Student: What is the target, and where does the binder sit on it?

Tutor: It is a bacterial DUF5619 domain-containing protein. The site is made largely of loops that mix acidic and hydrophobic residues, bordered by helices and strands. The binder is a nanobody. Every structure and binding effect described here is computed rather than measured.

Student: These are the sequences, numbered sequentially along each chain, with no antibody scheme.

Target: MTTCPVLTREMLPEPVDLLLADEALDFSRAKKAAEQRARELCTEPMLLAWHDRAAGRSSPDIVCCREDLPSWLAYGLSRGGDLIIDINDEAFVFVYRRV

Starting nanobody: QVQLVESGGGLVQPGGSLRLSCVASGFTISSDSGSSTGWFRQAPGKEREGLSRISGGSSGTTSYSDSVKGRFTISRDNAKNTVYLQMNSLKPEDTAVYYCARLYPDRSRGRLNAYWGQGTQVTVSS

Co-folded model of the target and the binder:
Amino acid sequence: MTTCPVLTREMLPEPVDLLLADEALDFSRAKKAAEQRARELCTEPMLLAWHDRAAGRSSPDIVCCREDLPSWLAYGLSRGGDLIIDINDEAFVFVYRRV
Amino acid sequence: QVQLVESGGGLVQPGGSLRLSCVASGFTISSDSGSSTGWFRQAPGKEREGLSRISGGSSGTTSYSDSVKGRFTISRDNAKNTVYLQMNSLKPEDTAVYYCARLYPDRSRGRLNAYWGQGTQVTVSS
């Protein structure tokens, strides 16, 4: 199995930065904030993929098959993901498709 | 051990400028890969709001919230272990206590932690 590339900011197309002030920011809080921000930018955002760097988890949880992008990001972009919410310097990343 | 000390706040007229400083000790910003230093603010009766951040380590990548993009600039001086926030075109709604914070991952708990400075007051009033 090939090792998945590590996410870098340059891999994200035109990310929307969201800077949260939580003392200990977890996934549940980050997802809620990302969804709120996404609904400000489009009517019905469809969540396609996400990454939680601190927990080391992603969705979809696919065995990596690309050399240039993490598998969850490749999946989200290939399914039409065009709204990227980048929280606290890639601590959490959410990929939405505008509907 | 980690300490962040903000300074440079004060009273300023609308349209004016201020430069905030955040002096770090207990860690070296340019060597602190995987974390970042950010500026936040809290106005009375409101939640703390993130404004800008600069990544640790050698890269120094920056980002800004939409509310301050184009008006505020974050920078750092590695020799002084200091992060700055240059605030231009200030408005009354920028009145708040401004905080510097170190944001760092805690993989064992699956969360991003923040260590906060004491804050510095900025008041924009005619």

Each round modifies the best design so far, the incumbent. What does round 1 do with L103F, in the nanobody's CDR3 loop?

Tutor: L103F is predicted to strengthen binding and becomes the incumbent. Leucine only grazes target N88, while phenylalanine also brushes L20 and D22. Elsewhere, binder S36 now packs against target D89, binder F40 meets target L20, and binder W116 hydrogen-bonds to target E23. The ring's own contacts are light, so it may help by settling the surrounding interface.

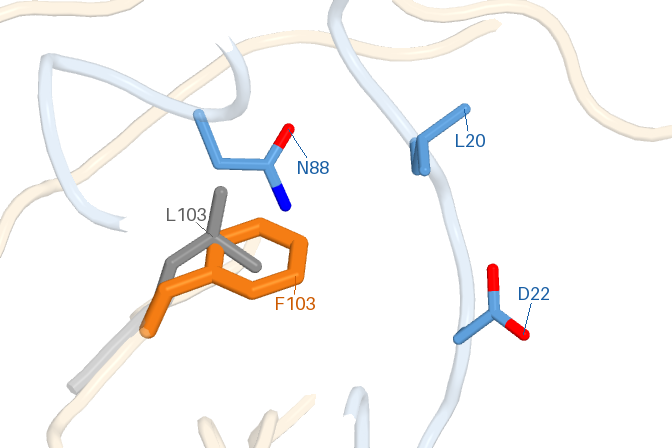
L103F beside target L20, D22 and N88, with the old side chain gray, the new one orange and target residues blue. These views use one predicted model apiece and draw its polar contacts as dashes; only those that persist from model to model count as bonds in the text.

Student: Round 2 combines R107P, L112V and N113K, all in CDR3. What happens?

Tutor: The variant is predicted to bind far worse. In the incumbent, L112 makes a backbone hydrogen bond with target L25 and nestles against L25, N88 and A91, whereas binder R107 and N113 only skim the surface. The variant has no reliable placement, so its contacts cannot single out a swap.

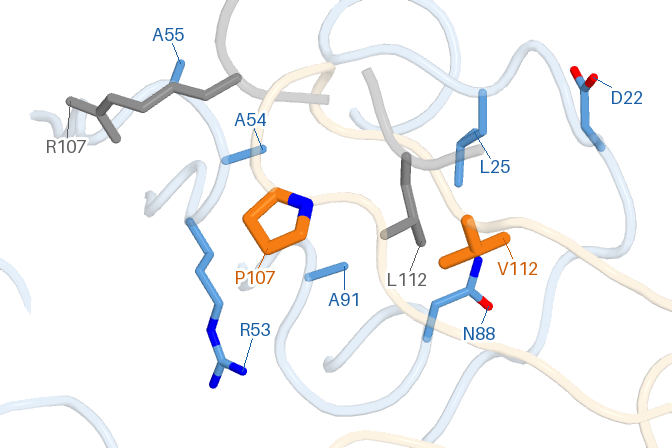
L112V and R107P, with target residues including L25, A55, N88 and A91.

Student: And round 3, with G34Y in CDR1 and R111T in CDR3?

Tutor: The pair comes out ahead in the prediction and joins L103F in the incumbent. G34 hardly reaches the target's R53, but Y34 packs against it and hydrogen-bonds to it through the backbone. T111 rests on target A24, L25 and D26, which the long arginine only grazes, and binder R107 settles against target A55. Both swaps plausibly tighten the fit, though their shares cannot be separated.

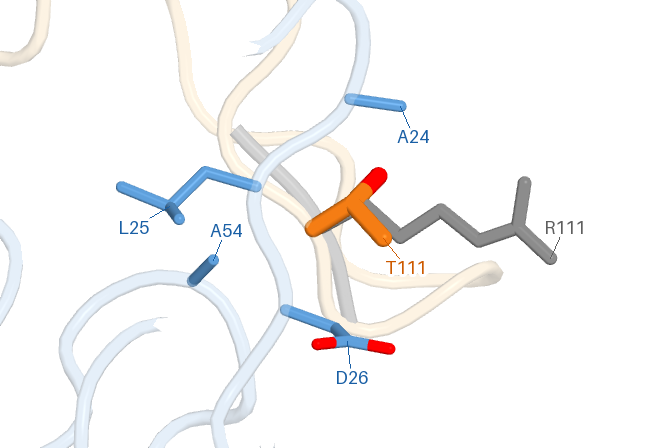
R111T beside target A24, L25, D26 and A54.

Student: What about S36N in CDR1, with G110L and L112V in CDR3, in round 4?

Tutor: They are predicted to weaken binding greatly, and no dependable pose emerges. The swaps alter the serine against target D89, a glycine lying lightly by target L25, D26, A54 and A55, and the well-packed leucine. Crowding and lost packing are both possible.

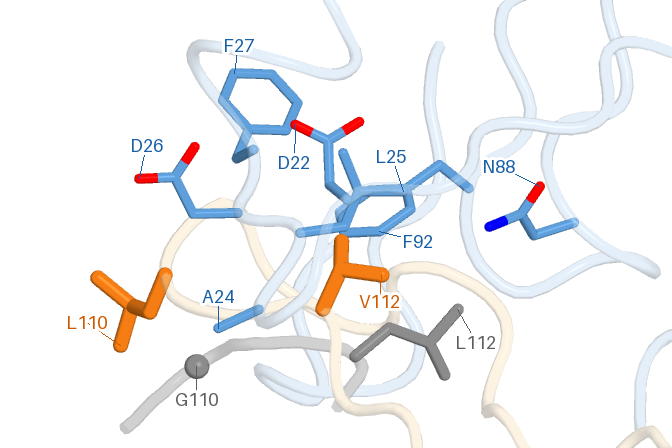
L112V and G110L laid onto the earlier design's pose, near target A24, L25, D26, N88 and F92.

Student: Round 5 puts threonine at two CDR3 positions, F103T and R107T. How does it fare?

Tutor: It comes out behind in the prediction. T103 keeps none of the ring's contacts, and T107 merely brushes target A54, where arginine packs against A55. Binder S63 gains a hydrogen bond to target D89, but the S36 packing and W116 hydrogen bond that arrive with F103 disappear. That fits a supporting role for the ring, without isolating it.

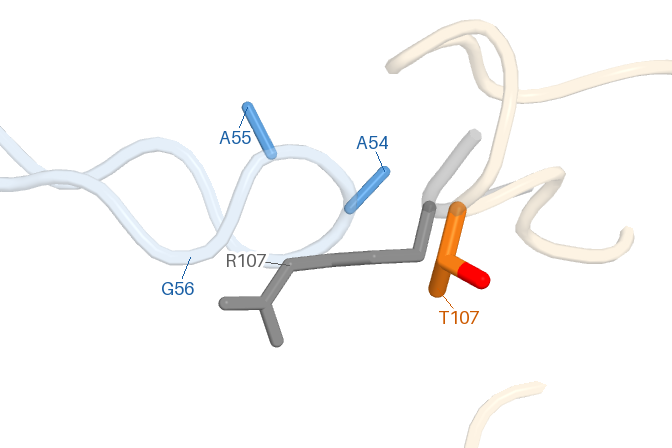
R107T beside target A54, A55 and G56.

Student: What does S36A do alone, in round 6?

Tutor: It is predicted to bind worse. Serine sits against target D89, and alanine scarcely reaches it. The swap removes only a hydroxyl, which suggests that this small polar group suits the neighbouring carboxylate.

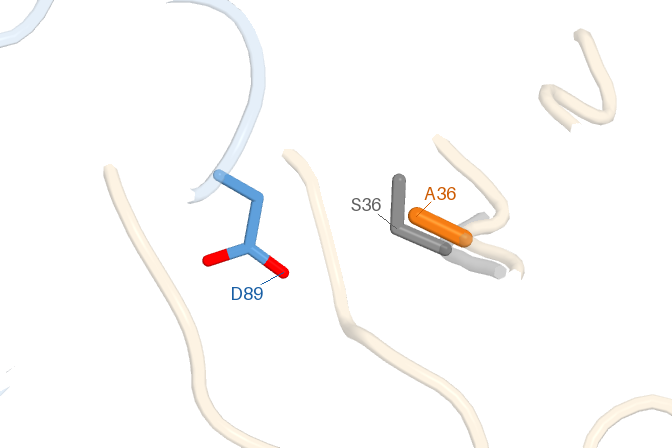
S36A beside target D89.

Student: Round 7 tries F103D, T111I and L112F. What is the result?

Tutor: Predicted binding is much weaker, with no trustworthy pose. Aspartate would bring negative charge near target D22, while the other swaps enlarge side chains already packed against target L25. Repulsion or crowding could be responsible, but that is inference.

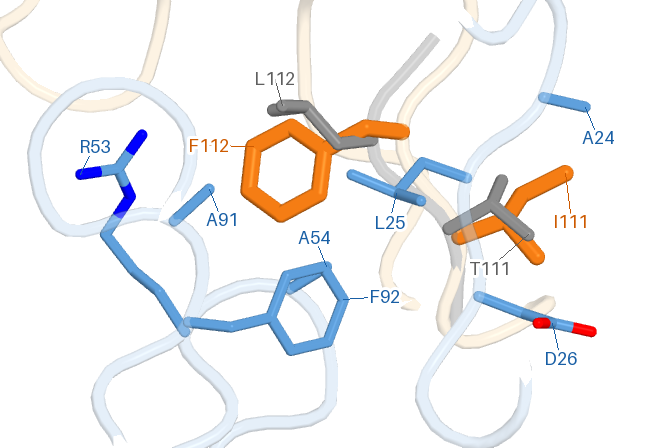
L112F and T111I, with target residues including A24, L25, D26 and A91.

Student: And round 8, with S35A in CDR1, T61S in CDR2 and R107P?

Tutor: The prediction is about level, so the incumbent stays. Position 35 has no steady contact either way. S61 still grazes target R9 but loses threonine's light touch on E10 and D89, and proline gives up the packing on target A55. Binder S36 loses its packing on target D89, while the binder's R53 gains a hydrogen bond to target N88. Gains and losses may cancel.

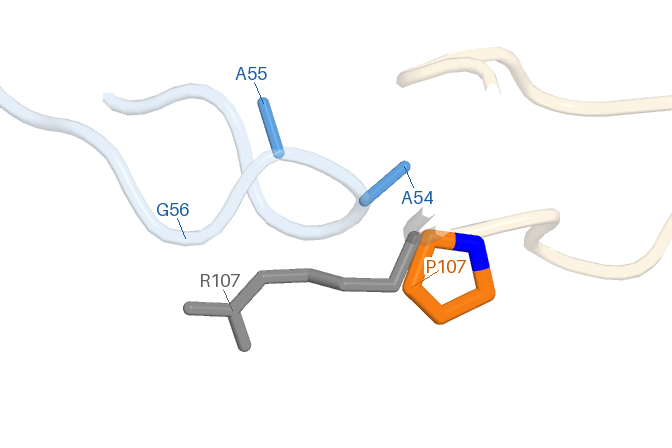
R107P near target A54, A55 and G56.

Student: Round 9 takes L112V by itself. What does that show?

Tutor: This swap alone is predicted to weaken binding severely, leaving no reliable pose. Valine is hydrophobic too, but it is shorter and branches next to the backbone, so it probably cannot reproduce leucine's fit against target L25, N88 and A91. It could be enough to account for rounds 2 and 4.

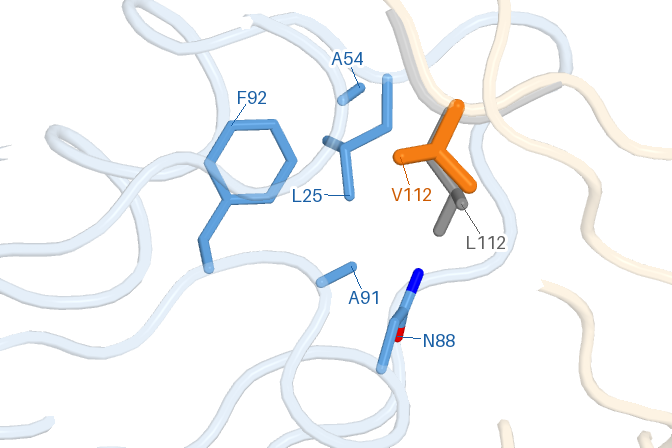
L112V among target L25, A54, N88, A91 and F92.

Student: And R107P by itself, in round 10?

Tutor: It comes out behind in the prediction. Arginine's packing against target A55 gives way to a faint contact with A54, and proline may also constrain the loop. The level result in round 8 hints that its companions there compensate.

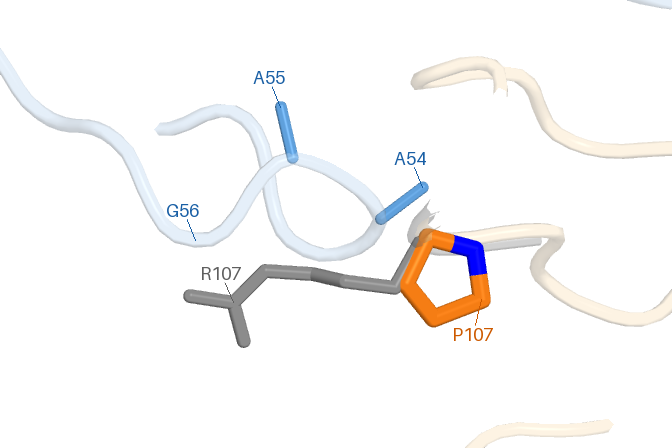
R107P beside target A54, A55 and G56.

Student: Round 11 pairs T61H with L112V. How does that go?

Tutor: The pair is predicted to bind far worse and cannot be placed with confidence. T61 lies only lightly against target R9, E10 and D89. Since L112V does comparable damage alone, this says little about histidine.

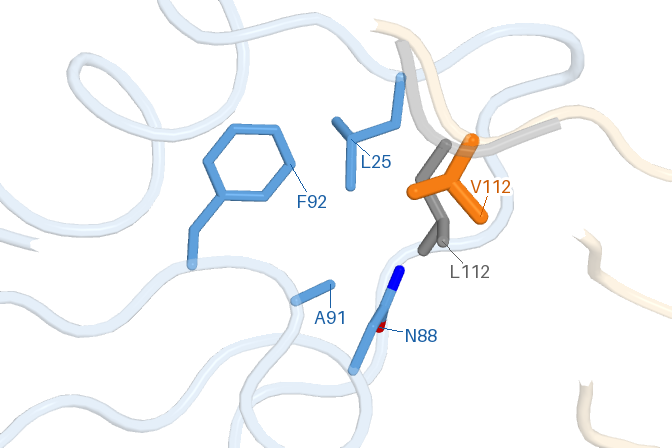
L112V with target L25, N88, A91 and F92.

Student: What about F103N and A114H, both in CDR3, in round 12?

Tutor: They are predicted to weaken binding. A114 lies against target E23 and bonds to it backbone to backbone. Histidine keeps a backbone hydrogen bond to E23, packs against A21 and bonds to the backbone of D22, and binder L112 and N113 gain hydrogen bonds to target A24. However, N103 brushes only target N88, and binder R107 loses its packing on A55. Extra hydrogen bonds do not guarantee a better prediction.

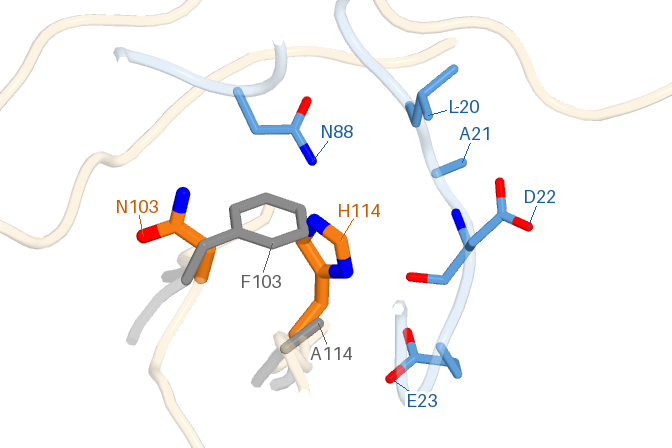
A114H and F103N beside target L20, A21, D22, E23 and N88.

Student: Round 13 has I54H in CDR2, with F103M and L112F. What follows?

Tutor: It is predicted to bind worse. H54 loses isoleucine's slight contact with target D89, and M103 grazes only N88. F112 keeps the backbone bond to target L25, but its packing moves from L25 to the target's R53. Binder A114 also loses its packing on target E23, and W116 its hydrogen bond there. The bulkier ring may shift CDR3, though the other swaps could contribute.

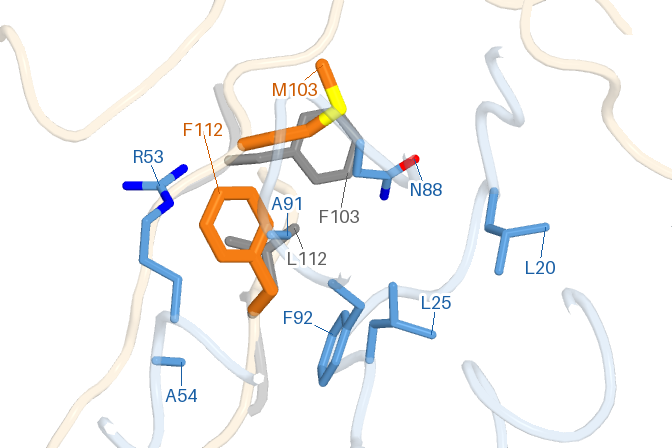
L112F and F103M, with target residues including L20, L25, R53, N88 and A91.

Student: And Y34I, G110K and L112I in round 14?

Tutor: That set falls behind in the prediction. I34 loses tyrosine's packing and backbone hydrogen bond with target R53. K110 packs against target A55 as binder R107 ceases to. I112 retains the backbone bond and target A91, but trades packing on L25 and N88 for A54 and F92. Even leucine's isomer sits differently here.

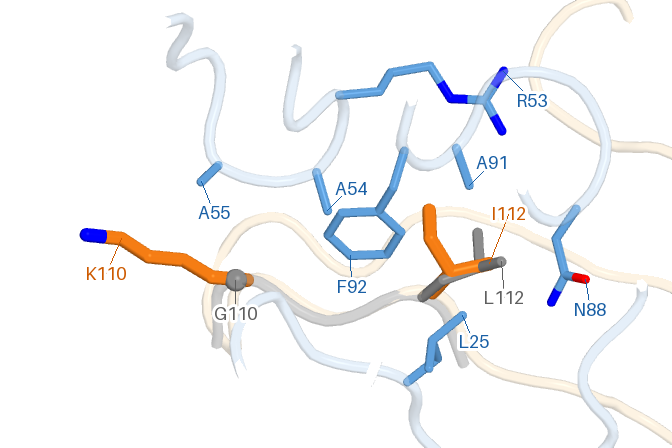
L112I and G110K, with target residues including L25, A54, A55, A91 and F92.

Student: Round 16 aside for now, what do S55Y in CDR2 and L112A do in round 15?

Tutor: They are predicted to bind far worse. S55 barely reaches target D89, whereas tyrosine packs against R9, D89 and E90 and hydrogen-bonds to R9 and E90. Other polar contacts form nearby. But A112 keeps only its backbone bond, and contacts with target E23 and A55 are lost. Losing leucine's packing probably outweighs the gains around CDR2.

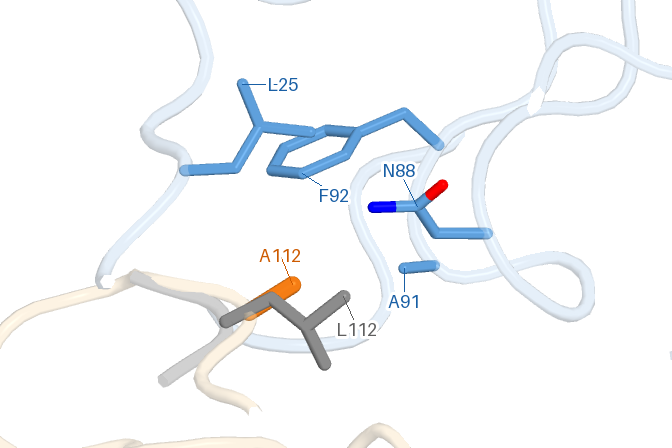
L112A beside target L25, N88, A91 and F92.

Student: How does round 16 fare, with Y34R, T111S and N113K?

Tutor: It comes out far behind in the prediction, without a credible pose. R34 would put a positive charge near target R53, and serine lacks the methyl group that may help T111 fit against target A24, L25 and D26. Neither explanation is isolated, nor is the lysine's part.

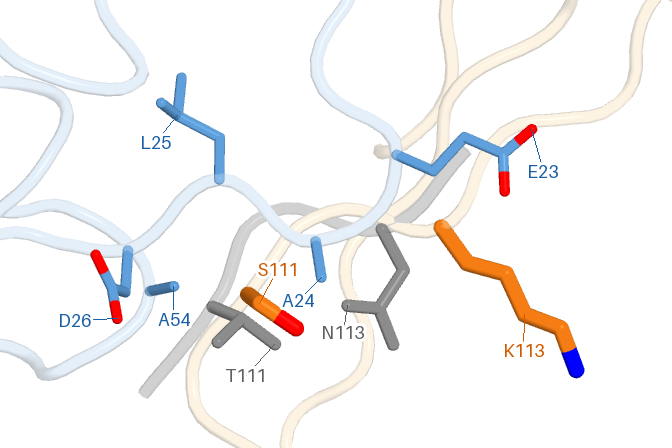
T111S and N113K near target E23, A24, L25, D26 and A54.

Student: Round 17 makes R53T and S55R in the binder's CDR2, plus N113K. What happens?

Tutor: The variant is predicted to bind far better and becomes the incumbent with all three swaps. The old R53 packs against target L19 and D89; threonine keeps L19 and hydrogen-bonds to D89. Where serine only grazes D89, R55 forms salt bridges with target D86, D89 and E90, although it also lies against the like-charged R9. Binder T61 and S63 gain hydrogen bonds to target E10 and D89 respectively, while R107 loses its packing on target A55. K113 merely brushes target E23. The contacts point to a better match between CDR2 and the acidic patch, but no swap is tested alone.

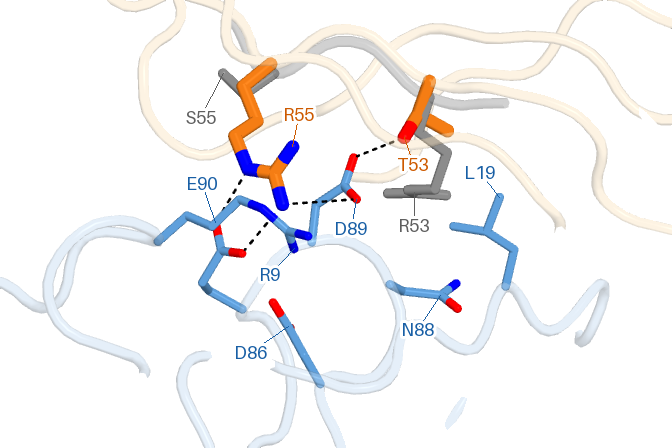
R53T and S55R among target R9, L19, D86, N88, D89 and E90.

Student: What about T53R with T111S, in round 18?

Tutor: They are predicted to weaken binding sharply, and the pose becomes uncertain. Arginine replaces the compact threonine at target L19 and D89, and might crowd or repel binder R55. Serine may also loosen the packing on target A24, L25 and D26.

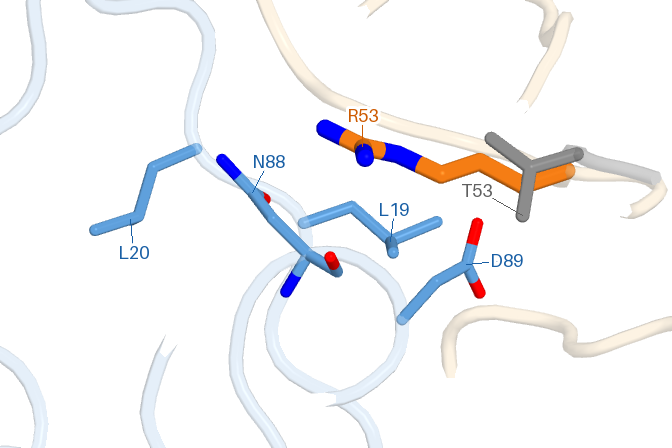
T53R beside target L19, L20, N88 and D89.

Student: And round 19, with T53Y, G110A and A114K?

Tutor: That variant is predicted to bind much worse, again with no dependable placement. Each swap enlarges a small residue: T53 at target L19 and D89, G110 near target L25, and A114 against target E23. Crowding is plausible, but there are no new contacts to confirm it.

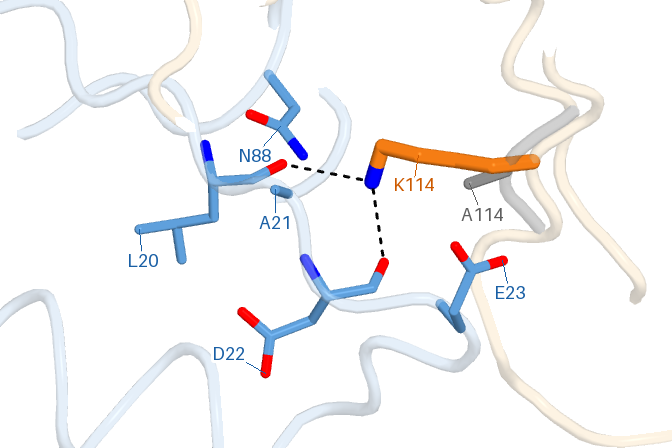
A114K near target L20, A21, D22, E23 and N88.

Student: Which design is best overall?

Tutor: The incumbent from round 17, which is predicted to bind far better than the start and has a confidently modelled interface. It carries G34Y, R53T, S55R, L103F, R111T and N113K.

Final nanobody: QVQLVESGGGLVQPGGSLRLSCVASGFTISSDSYSSTGWFRQAPGKEREGLSTIRGGSSGTTSYSDSVKGRFTISRDNAKNTVYLQMNSLKPEDTAVYYCARFYPDRSRGTLKAYWGQGTQVTVSS

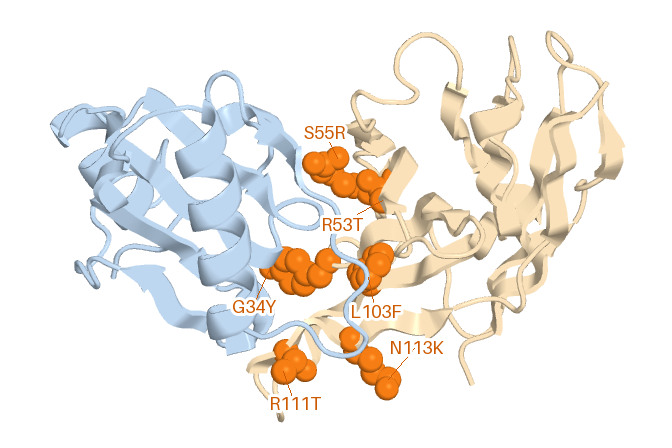
The final complex, with the target pale blue, the binder pale orange and side chains that differ from the start as orange spheres.

Student: So what does this target want from a binder?

Tutor: The predictions favor a CDR3 lying along the target's loop, with backbone hydrogen bonds from binder L112 to target L25 and from binder A114 to target E23. Leucine at 112 is the clearest preference: valine alone is very costly, and every combination containing alanine, isoleucine or phenylalanine there also falls behind. Phenylalanine is favored at 103, as is the pairing of T111 on that loop with Y34 against target R53. Framework residues F40, R48 and W116 cover target A21.

At the target's acidic D86, D89 and E90, the predictions favor arginine at binder position 55, together with small hydroxyl side chains at 36 and 53. They argue against removing the S36 hydroxyl or introducing proline alone at 107 and, less directly, against bulk at 53 alongside R55 or trimming T111 to serine. They also disfavor giving up snug hydrophobic packing in exchange for more polar contacts.